# Nanobody mutations at the surface of an Sm domain-containing protein

The nanobody studied here covers a composite surface on an Sm domain-containing protein from the TACK group of archaea. This surface includes the N-terminal tail and its adjoining helix, a methionine-bearing patch, and the edge of the last β-strand. All structures and effects on binding are computational predictions, so they may be mistaken.

Target sequence: MPSEPLKLLFRSVNKTIIVKLKDGSEYMGRLIKCDPTMNLTMTDTQELNNNGDIKTKFGKVLIRGNNILYIKTDL

Starting nanobody: QVQLVESGGGLVQAGGSLRLSCAASGSISNNNVMGWYRQAPGKQRELVAAISNGGETEYADSVKGRFTISRDNAKNTVYLQMNSLKPGDTAVYYCNLFDFIRGTLFIYWGQGTQVTVSS

Backbone model:
């Protein structure tokens, strides 16, 4: 398991993160778990629009690691 | 913004060797990890090896002693030397970059290169 950047993600479990996907969509929610291939389970998850406003609420979401462009952990 | 281009895959007999290369285009920070993942048909993608900008390495148990990861930071290029290949090493190998910039973890994947090990 790569150590330094993935340690940042693992330290973010139970914290709110923002995830940008390759399709341009952006989600904000609490990280429940992640794995070494960057599959994420999030709760209290909201899709954000381009202005950062809440577009849609989803609750619990699984995000596949291969779809992730970036993760903001320092909100 | 960053693109990863893999090369070096192919068909090889068991016991043989291959060397994979992956070049990153664009600027990356000093706090990054480059690496290789693989995915065999019907299986989930798994970590093979990773190397930090400072040279720290990590390997999957299944490849320790047979595979060596290295990097050339001047060329932003990571290499995977694969020796003593086994049919179980057959997979698509993906180059990967984790780049940490000011609280954001950027994640990049290459398109993949096929490695096939015949018995």
């Amino acid at each position: 398991m790569p150590s330094e950047p993935l340690k940042l993600l693992f330290r973010s479990v139970n914290k709110t993160i923002i995830v940008k996907l390759k399709d341009g969509s952006e989600y904000m929610g609490r990280l429940i778990k992640c794995d070494p291939t960057m599959n994420l389970t999030m709760t209290d998850t909201q899709e954000l629009n381009n202005n950062g406003d809440i577009k849609t609420k989803f609750g619990k979401v699984l995000i596949r690691g291969n779809n992730i462009l970036y993760i903001k952990t320092d909100l | 913004q960053v693109q990863l281009v893999e090369s070096g895959g192919g068909l090889v007999q068991a016991g043989g060797s291959l060397r994979l290369s992956c070049a990153a285009s664009g600027s990356i920070s000093n706090n990054n990890v480059m690496g290789w993942y693989r995915q065999a048909p019907g299986k989930q993608r798994e970590l093979v090896a990773a190397i930090s900008n400072g040279g720290e390495t990590e390997y999957a148990d299944s490849v320790k002693g047979r595979f060596t990861i290295s990097r050339d930071n001047a060329k932003n290029t990571v290499y995977l030397q694969m020796n003593s290949l086994k049919p179980g090493d057959t997979a698509v190998y993906y180059c990967n970059l984790f780049d940490f910039i000011r609280g954001t973890l950027f994640i990049y994947w290459g398109q993949g290169t096929q490695v096939t090990v015949s018995s």

Numbering runs sequentially along each chain, without an antibody scheme. In the starting model, CDR3 pairs with the target strand through backbone hydrogen bonds to Leu69, Ile71 and Thr73. Binder Phe98 rests against target Pro5, Leu6 and Met38, while framework Tyr37 meets target Pro36 and Thr37. All mutations are in the binder. Each mutant is built from and compared with the reference, meaning the best design so far.

## 1. Mutant p.Asn30Ser, p.Asn31Phe, p.Phe98Leu

Together, p.Asn30Ser, p.Asn31Phe and p.Phe98Leu are predicted to be advantageous. In CDR1, Asn31 only grazes target Glu4, whereas Phe31 lies against Glu4, Pro5 and Leu8. Neither residue at position 30 makes a lasting contact. In CDR3, the smaller Leu98 gives up target Pro5 but keeps Leu6 and Met38, and binder Trp109 now reaches Met38 too. Better coverage of nonpolar surface may explain the gain, although no single mutation can be credited. This mutant becomes the reference.

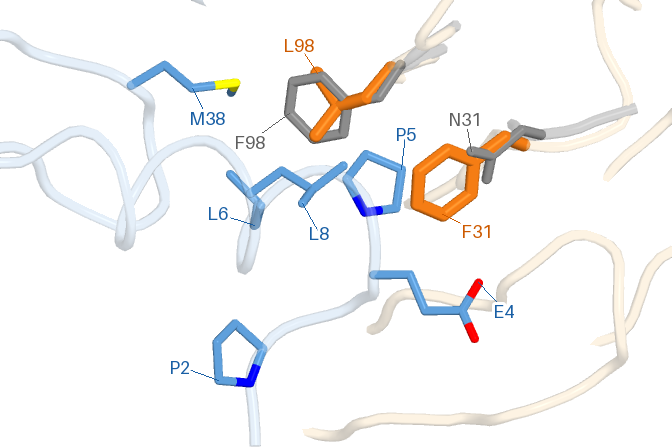
The p.Phe98Leu and p.Asn31Phe sites, with old side chains in gray, new ones in orange, and target residues including Glu4, Pro5, Leu6, Leu8 and Met38 in blue. Only one of the repeated predictions is pictured each time, with dashes for its possible hydrogen bonds; the text follows the consensus of the predictions, so the two can differ.

## 2. Mutant p.Glu58Lys

The CDR2 charge reversal p.Glu58Lys is predicted to be advantageous. Glu58 brushes target Met1, Pro2 and Ser3, while Lys58 has no stable partner. Elsewhere, binder Phe31 gains target Ser3 as Val33 loses it, Phe100 gains Pro5, and Thr104 recovers a contact with Lys72. No direct contact explains the result, but less negative charge near the tail bearing target Glu4 may help. Lys58 is carried into the reference.

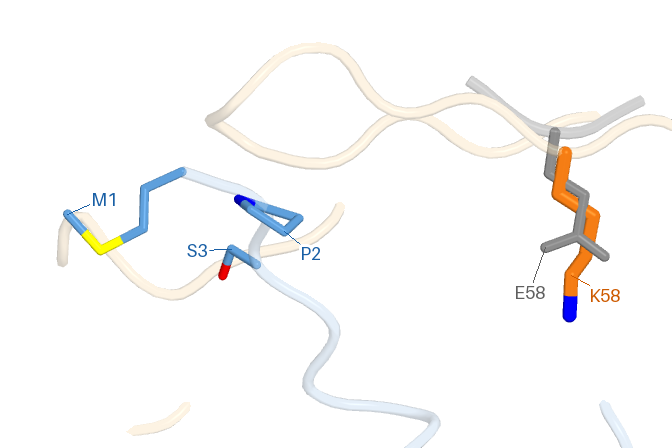
The p.Glu58Lys site beside target Met1, Pro2 and Ser3.

## 3. Mutant p.Val33Arg, p.Ser52Glu, p.Leu98Ile

Combining p.Val33Arg, p.Ser52Glu and p.Leu98Ile is predicted to be damaging. Arg33 extends the Pro5 contact of Val33 to target Glu4 and Leu6, forming a salt bridge with Glu4. Unlike the unengaged Ser52, Glu52 hydrogen-bonds to target Ser3 and the Glu4 backbone, but it also brings two negative charges together. Ile98 adds target Pro5 to the contacts of Leu98. Repulsion or crowding may outweigh the new bonds, and the reference stands.

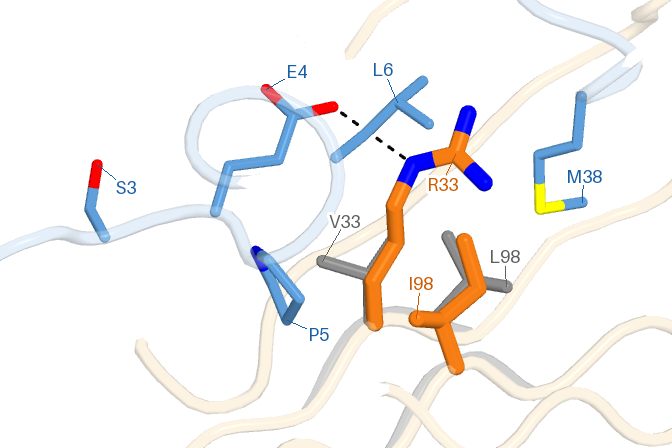
The p.Leu98Ile and p.Val33Arg sites with target Ser3, Glu4, Pro5, Leu6 and Met38.

## 4. Mutant p.Phe31Ser, p.Asn53Arg, p.Leu98Met

The set p.Phe31Ser, p.Asn53Arg and p.Leu98Met is predicted to be severely damaging. Ser31 loses the contacts that Phe31 makes with target Ser3, Glu4, Pro5 and Leu8. CDR2 position 53 stays unengaged, and Met98 keeps target Leu6 and Met38 while adding Pro5. Uncovering the start of the helix is a plausible cause, though the three effects cannot be separated.

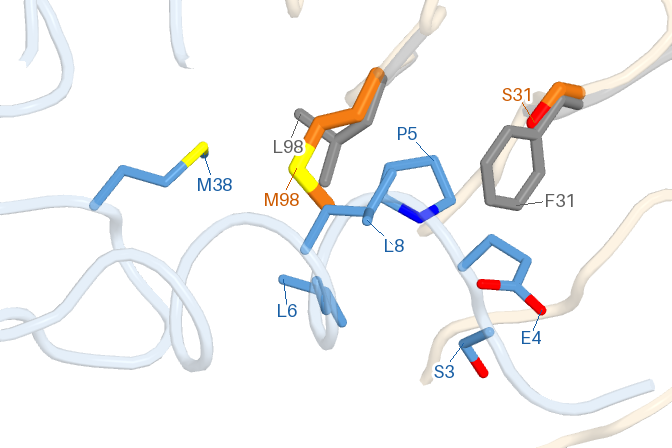
The p.Leu98Met and p.Phe31Ser sites near target Glu4, Pro5, Leu6, Leu8 and Met38.

## 5. Mutant p.Thr104Glu

On its own, p.Thr104Glu is predicted to be severely damaging. Thr104 lies in the paired stretch of CDR3, against target Tyr70 and Lys72. Although glutamate could in principle attract that lysine, the mutant yields no reliable binding geometry. Threonine's β-branched side chain favors extended strands, so its loss may unsettle the pairing.

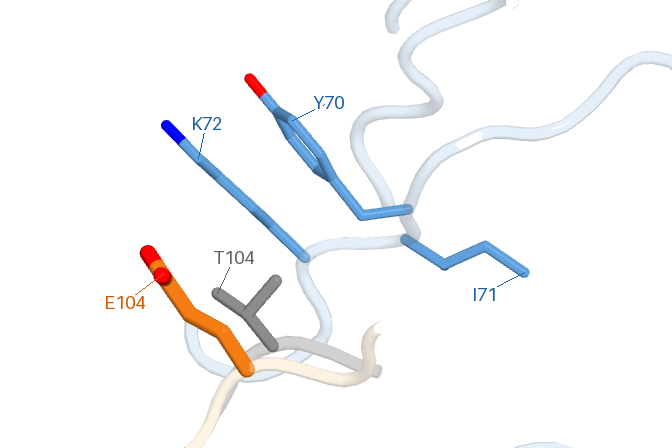
The p.Thr104Glu mutant laid onto the reference pose, with target Tyr70, Ile71 and Lys72.

## 6. Mutant p.Asn96Arg

A severely damaging effect is predicted for p.Asn96Arg. Asn96, at the base of CDR3, makes only marginal contact with target Met38, yet with arginine the complex cannot be modelled with confidence. A long, charged side chain may fit poorly beside this nonpolar patch.

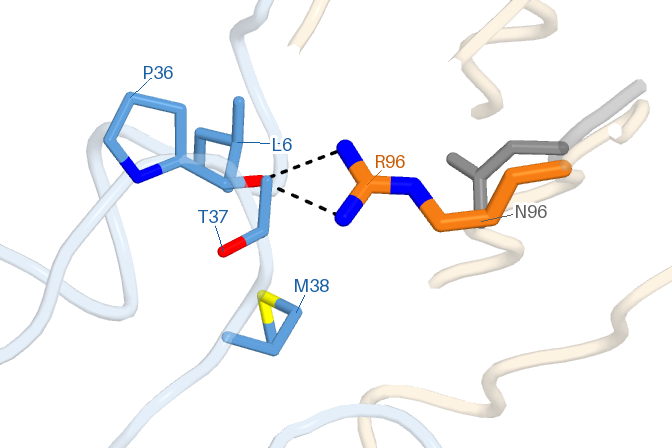
The p.Asn96Arg site with target Leu6, Pro36, Thr37 and Met38.

## 7. Mutant p.Val33Ala

Shortening a CDR1 side chain by p.Val33Ala is predicted to be advantageous. Both residues touch target Pro5, so the contacts alone do not explain the gain. A methyl group may be enough to meet the proline ring while leaving the helix more room to settle. This mutant becomes the reference.

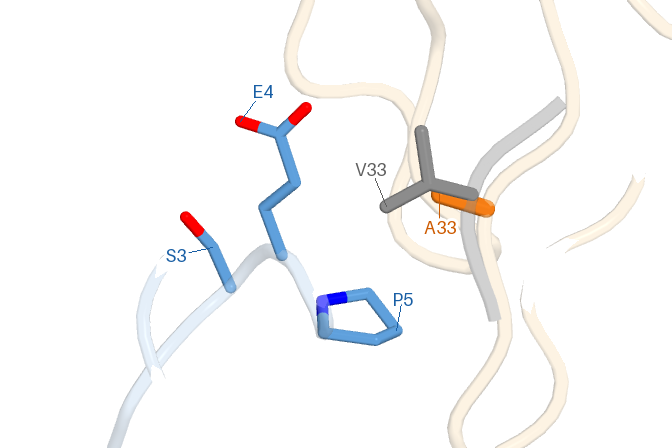
The p.Val33Ala site facing target Ser3, Glu4 and Pro5.

## 8. Mutant p.Ala33Phe

The mutation p.Ala33Phe is predicted to be damaging. Phe33 keeps target Pro5 and adds Glu4, but neighboring Phe31 loses target Pro2 and Pro5. The added ring appears to compete with Phe31 for a limited surface.

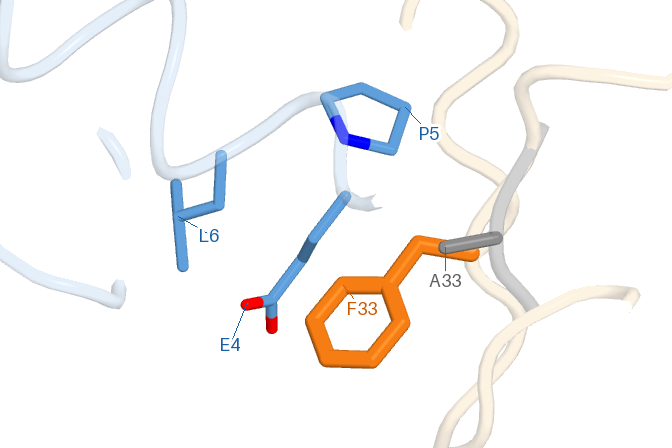
The p.Ala33Phe site with target Glu4, Pro5 and Leu6.

## 9. Mutant p.Phe31Ile

With p.Phe31Ile, the change is predicted to be tolerated, leaving modelled binding about the same. Phe31 spans target Pro2 through Pro5 and Leu8, whereas Ile31 only skims Glu4, Pro5 and Leu8. Binder Glu56 loses its hydrogen bond to target Ser3, and Leu105 gains contact with target Ile71. The broad aromatic contact therefore seems dispensable here. The reference keeps Phe31.

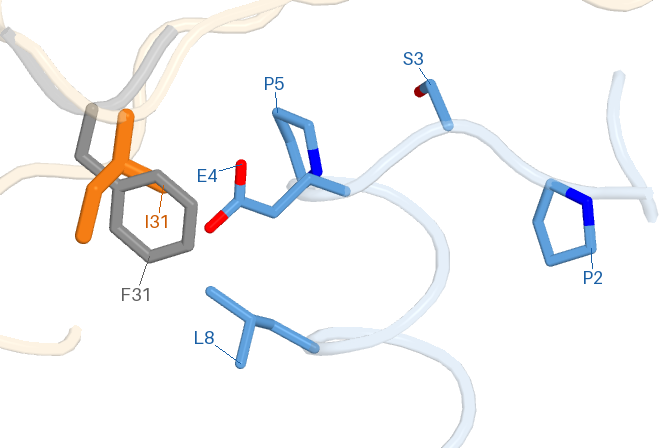
The p.Phe31Ile site with target Pro2, Ser3, Glu4, Pro5 and Leu8.

## 10. Mutant p.Asn32Ser

In CDR1, p.Asn32Ser is predicted to be tolerated, with no appreciable effect. Both small polar residues only graze target Pro5, consistent with a peripheral role. A new backbone hydrogen bond between binder Gly103 and target Asp74 brings no evident benefit, and Asn32 stays.

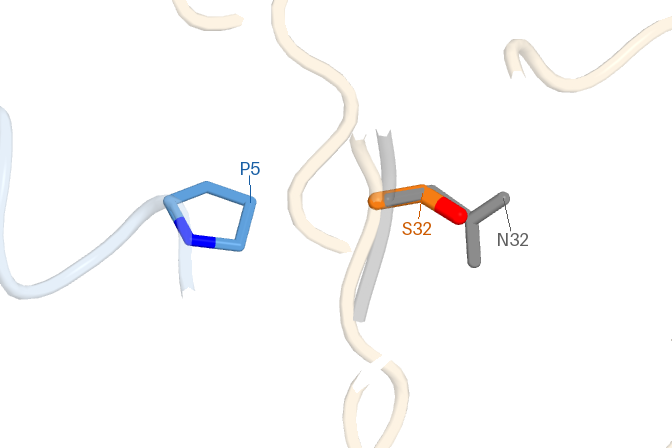
The p.Asn32Ser site next to target Pro5.

## 11. Mutant p.Phe31Leu, p.Ser52Thr, p.Thr104Met

Jointly, p.Phe31Leu, p.Ser52Thr and p.Thr104Met are predicted to be severely damaging. Leu31 retains only target Glu4 and Leu8. Thr52 meets target Ser3 more fully than Ser52 does, while binder Glu56 loses its hydrogen bond there. Met104 preserves contact with target Tyr70 and Lys72. Since mutant 9 tolerates thinner contact at position 31, the loss of the β-branched Thr104 is a reasonable suspect, but it is not isolated.

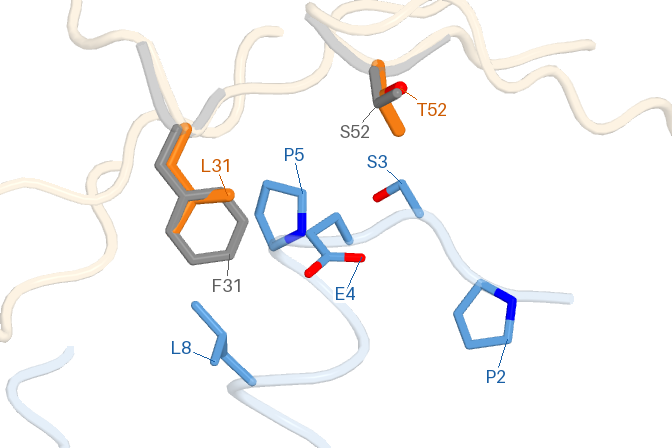
The p.Phe31Leu and p.Ser52Thr sites with target Pro2, Ser3, Glu4, Pro5 and Leu8.

## 12. Mutant p.Phe31Pro, p.Phe100Ser, p.Leu105Gln

The combination of p.Phe31Pro, p.Phe100Ser and p.Leu105Gln is predicted to be severely damaging. The nanobody adopts a different pose, in which Pro31 is disengaged and Ser100 trades target Leu8 for a glancing contact with Pro2. Leu105 touches target Leu9 and pairs with the Ile71 backbone, whereas Gln105 touches Leu8 and Asp74 and pairs with Thr73. Removing three large hydrophobic side chains from the helix face probably lets the strand pairing slip.

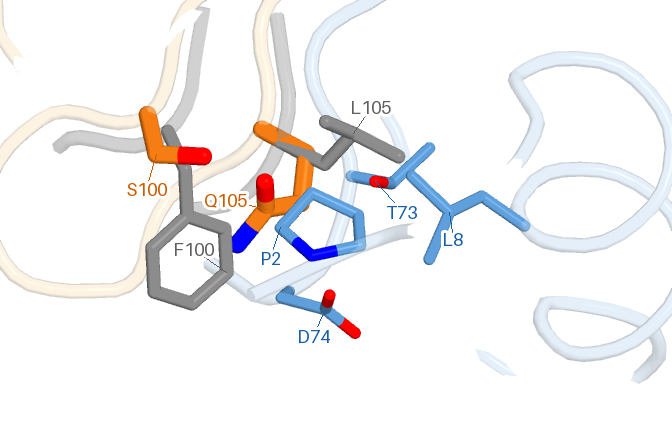
The p.Leu105Gln and p.Phe100Ser sites, with the old binder laid onto the new pose beside target Pro2, Leu8, Thr73 and Asp74.

## 13. Mutant p.Ala33Phe, p.Leu98Gln, p.Gly103Ala

For p.Ala33Phe, p.Leu98Gln and p.Gly103Ala together, the predicted effect is severely damaging. Phe33 again touches target Glu4 and Pro5. Gln98 keeps target Pro5 and Met38 but loses Leu6, and binder Ile107 loses target Ile71. Ala103 preserves the hydrogen bonds of Gly103 to target Thr73. The loss exceeds that from Phe33 alone, possibly because a polar amide now occupies a hydrophobic site, although Ala103 may contribute.

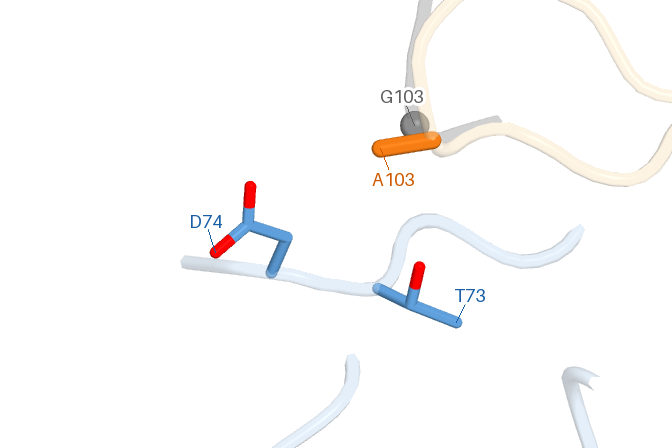
The p.Gly103Ala site with target Thr73 and Asp74.

## 14. Mutant p.Ala33Trp

Introducing p.Ala33Trp is predicted to be damaging. The indole reaches target Ser3 and Glu4 as well as Pro5, the only partner of Ala33. As with phenylalanine, wider contact brings no advantage, which suggests that space here is tight.

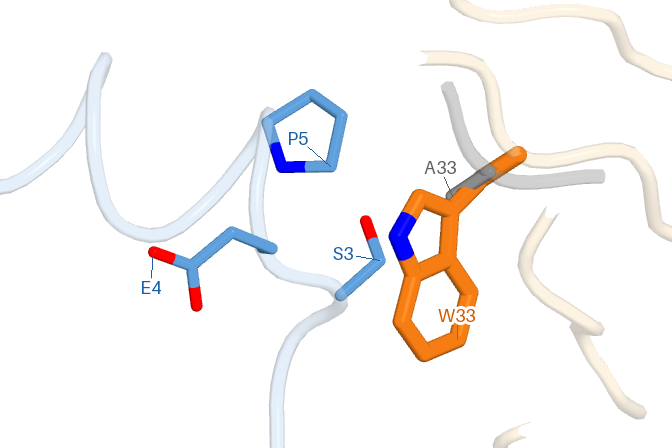
The p.Ala33Trp site with target Ser3, Glu4 and Pro5.

## 15. Mutant p.Asn32Val, p.Glu56Asn, p.Phe100Val

As a group, p.Asn32Val, p.Glu56Asn and p.Phe100Val are predicted to be damaging. Val32 loses a faint contact with target Pro5, and Asn56 lacks the hydrogen bond of Glu56 to Ser3. Val100 keeps target Leu8 and adds Pro5. Binder Leu105 gains target Pro5 and Ile71, but Phe31 loses Pro2, Pro5 and Leu8. The hydrophobic cluster seems to rearrange unfavorably, with no single mutation clearly responsible.

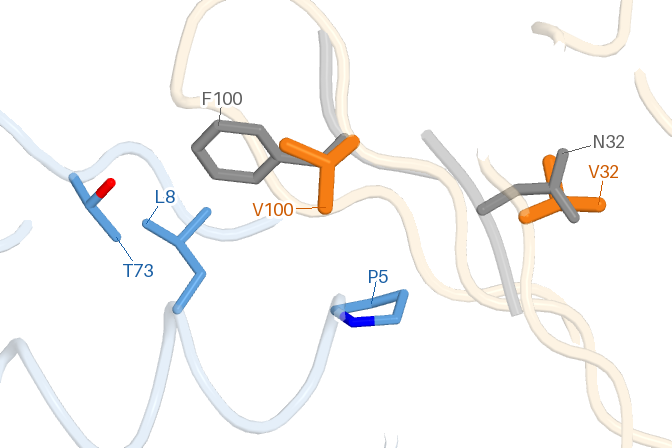
The p.Phe100Val and p.Asn32Val sites with target Pro5, Leu8 and Thr73.

## 16. Mutant p.Ala33Pro, p.Leu98Val, p.Thr104Leu

Making p.Ala33Pro, p.Leu98Val and p.Thr104Leu at once is predicted to be severely damaging. No dependable pose emerges, so the new contacts are unknown. The original residues meet target Pro5, the Leu6 and Met38 patch, and the Tyr70 and Lys72 pair. Proline may distort the backbone, valine may underfill its site, and leucine lacks the β-branch of threonine.

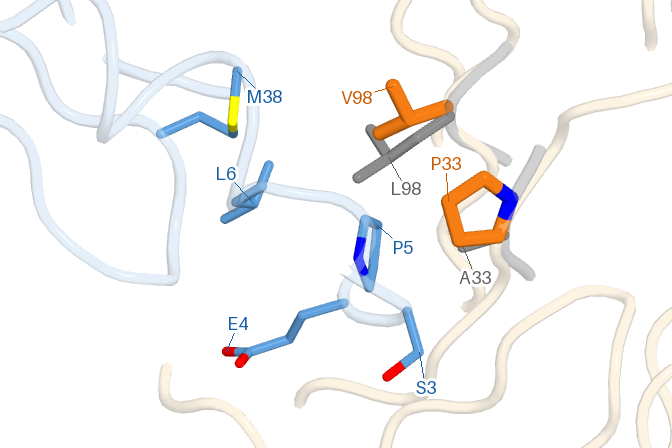
The p.Leu98Val and p.Ala33Pro sites with target Glu4, Pro5, Leu6 and Met38.

## 17. Mutant p.Leu98Tyr

The single mutation p.Leu98Tyr is predicted to be severely damaging. Tyr98 touches the same target residues as Leu98, namely Pro5, Leu6 and Met38, but binder Trp109 loses Met38. That contact is also absent with the starting Phe98, so an aromatic ring may hold Trp109 away. The hydroxyl may add a further cost in these nonpolar surroundings.

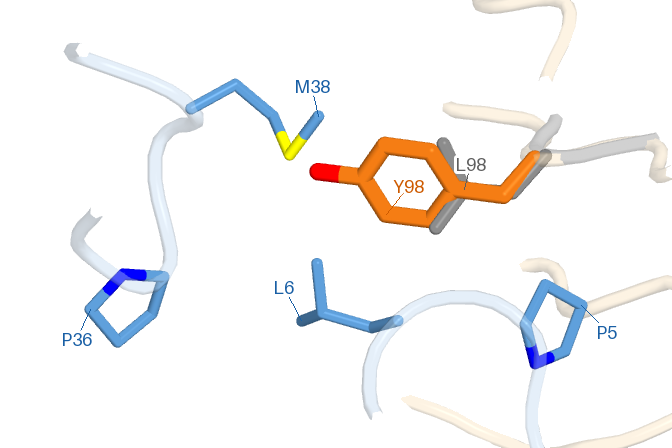
The p.Leu98Tyr site with target Pro5, Leu6, Pro36 and Met38.

## The best design and the target's preferences

Mutant 7 is the best overall and is predicted to bind far better than the starting nanobody. It carries p.Asn30Ser, p.Asn31Phe, p.Val33Ala, p.Glu58Lys and p.Phe98Leu, and its interface is modelled with confidence.

Final nanobody: QVQLVESGGGLVQAGGSLRLSCAASGSISSFNAMGWYRQAPGKQRELVAAISNGGETKYADSVKGRFTISRDNAKNTVYLQMNSLKPGDTAVYYCNLLDFIRGTLFIYWGQGTQVTVSS

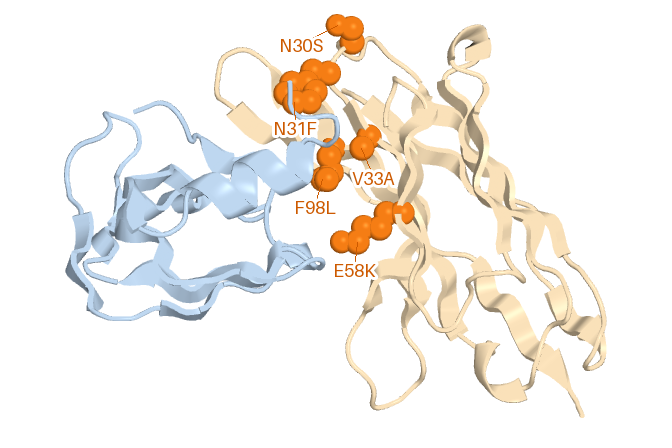
The whole final complex, with the target in pale blue, the binder in pale orange, and side chains that differ from the start as orange spheres.

The predictions favor a CDR3 that pairs with the target's last strand through the backbones of Gly103, Leu105 and Ile107, with Phe106 against target Tyr70. Threonine is preferred at binder position 104, where every mutant carrying a replacement fares much worse, although only glutamate is tested alone.

Beside this strand, the models favor hydrophobic side chains of suitable size. Binder Leu98, Ile107 and Trp109 surround target Met38, with Tyr37 meeting Pro36 and Thr37 nearby. Binder Phe100 and Leu105 cover target Leu8 and Leu9. Position 31 accepts phenylalanine or isoleucine, while position 33 does best with alanine against target Pro5. Near the target's tail, lysine is preferred to glutamate at binder position 58.

The predictions disfavor aromatic bulk at binder position 33, tyrosine at 98, arginine at 96, glutamate at 104, and stripping several hydrophobic side chains from the helix face at once. On this target, side chains that fit the available space are favored over those that merely add contacts.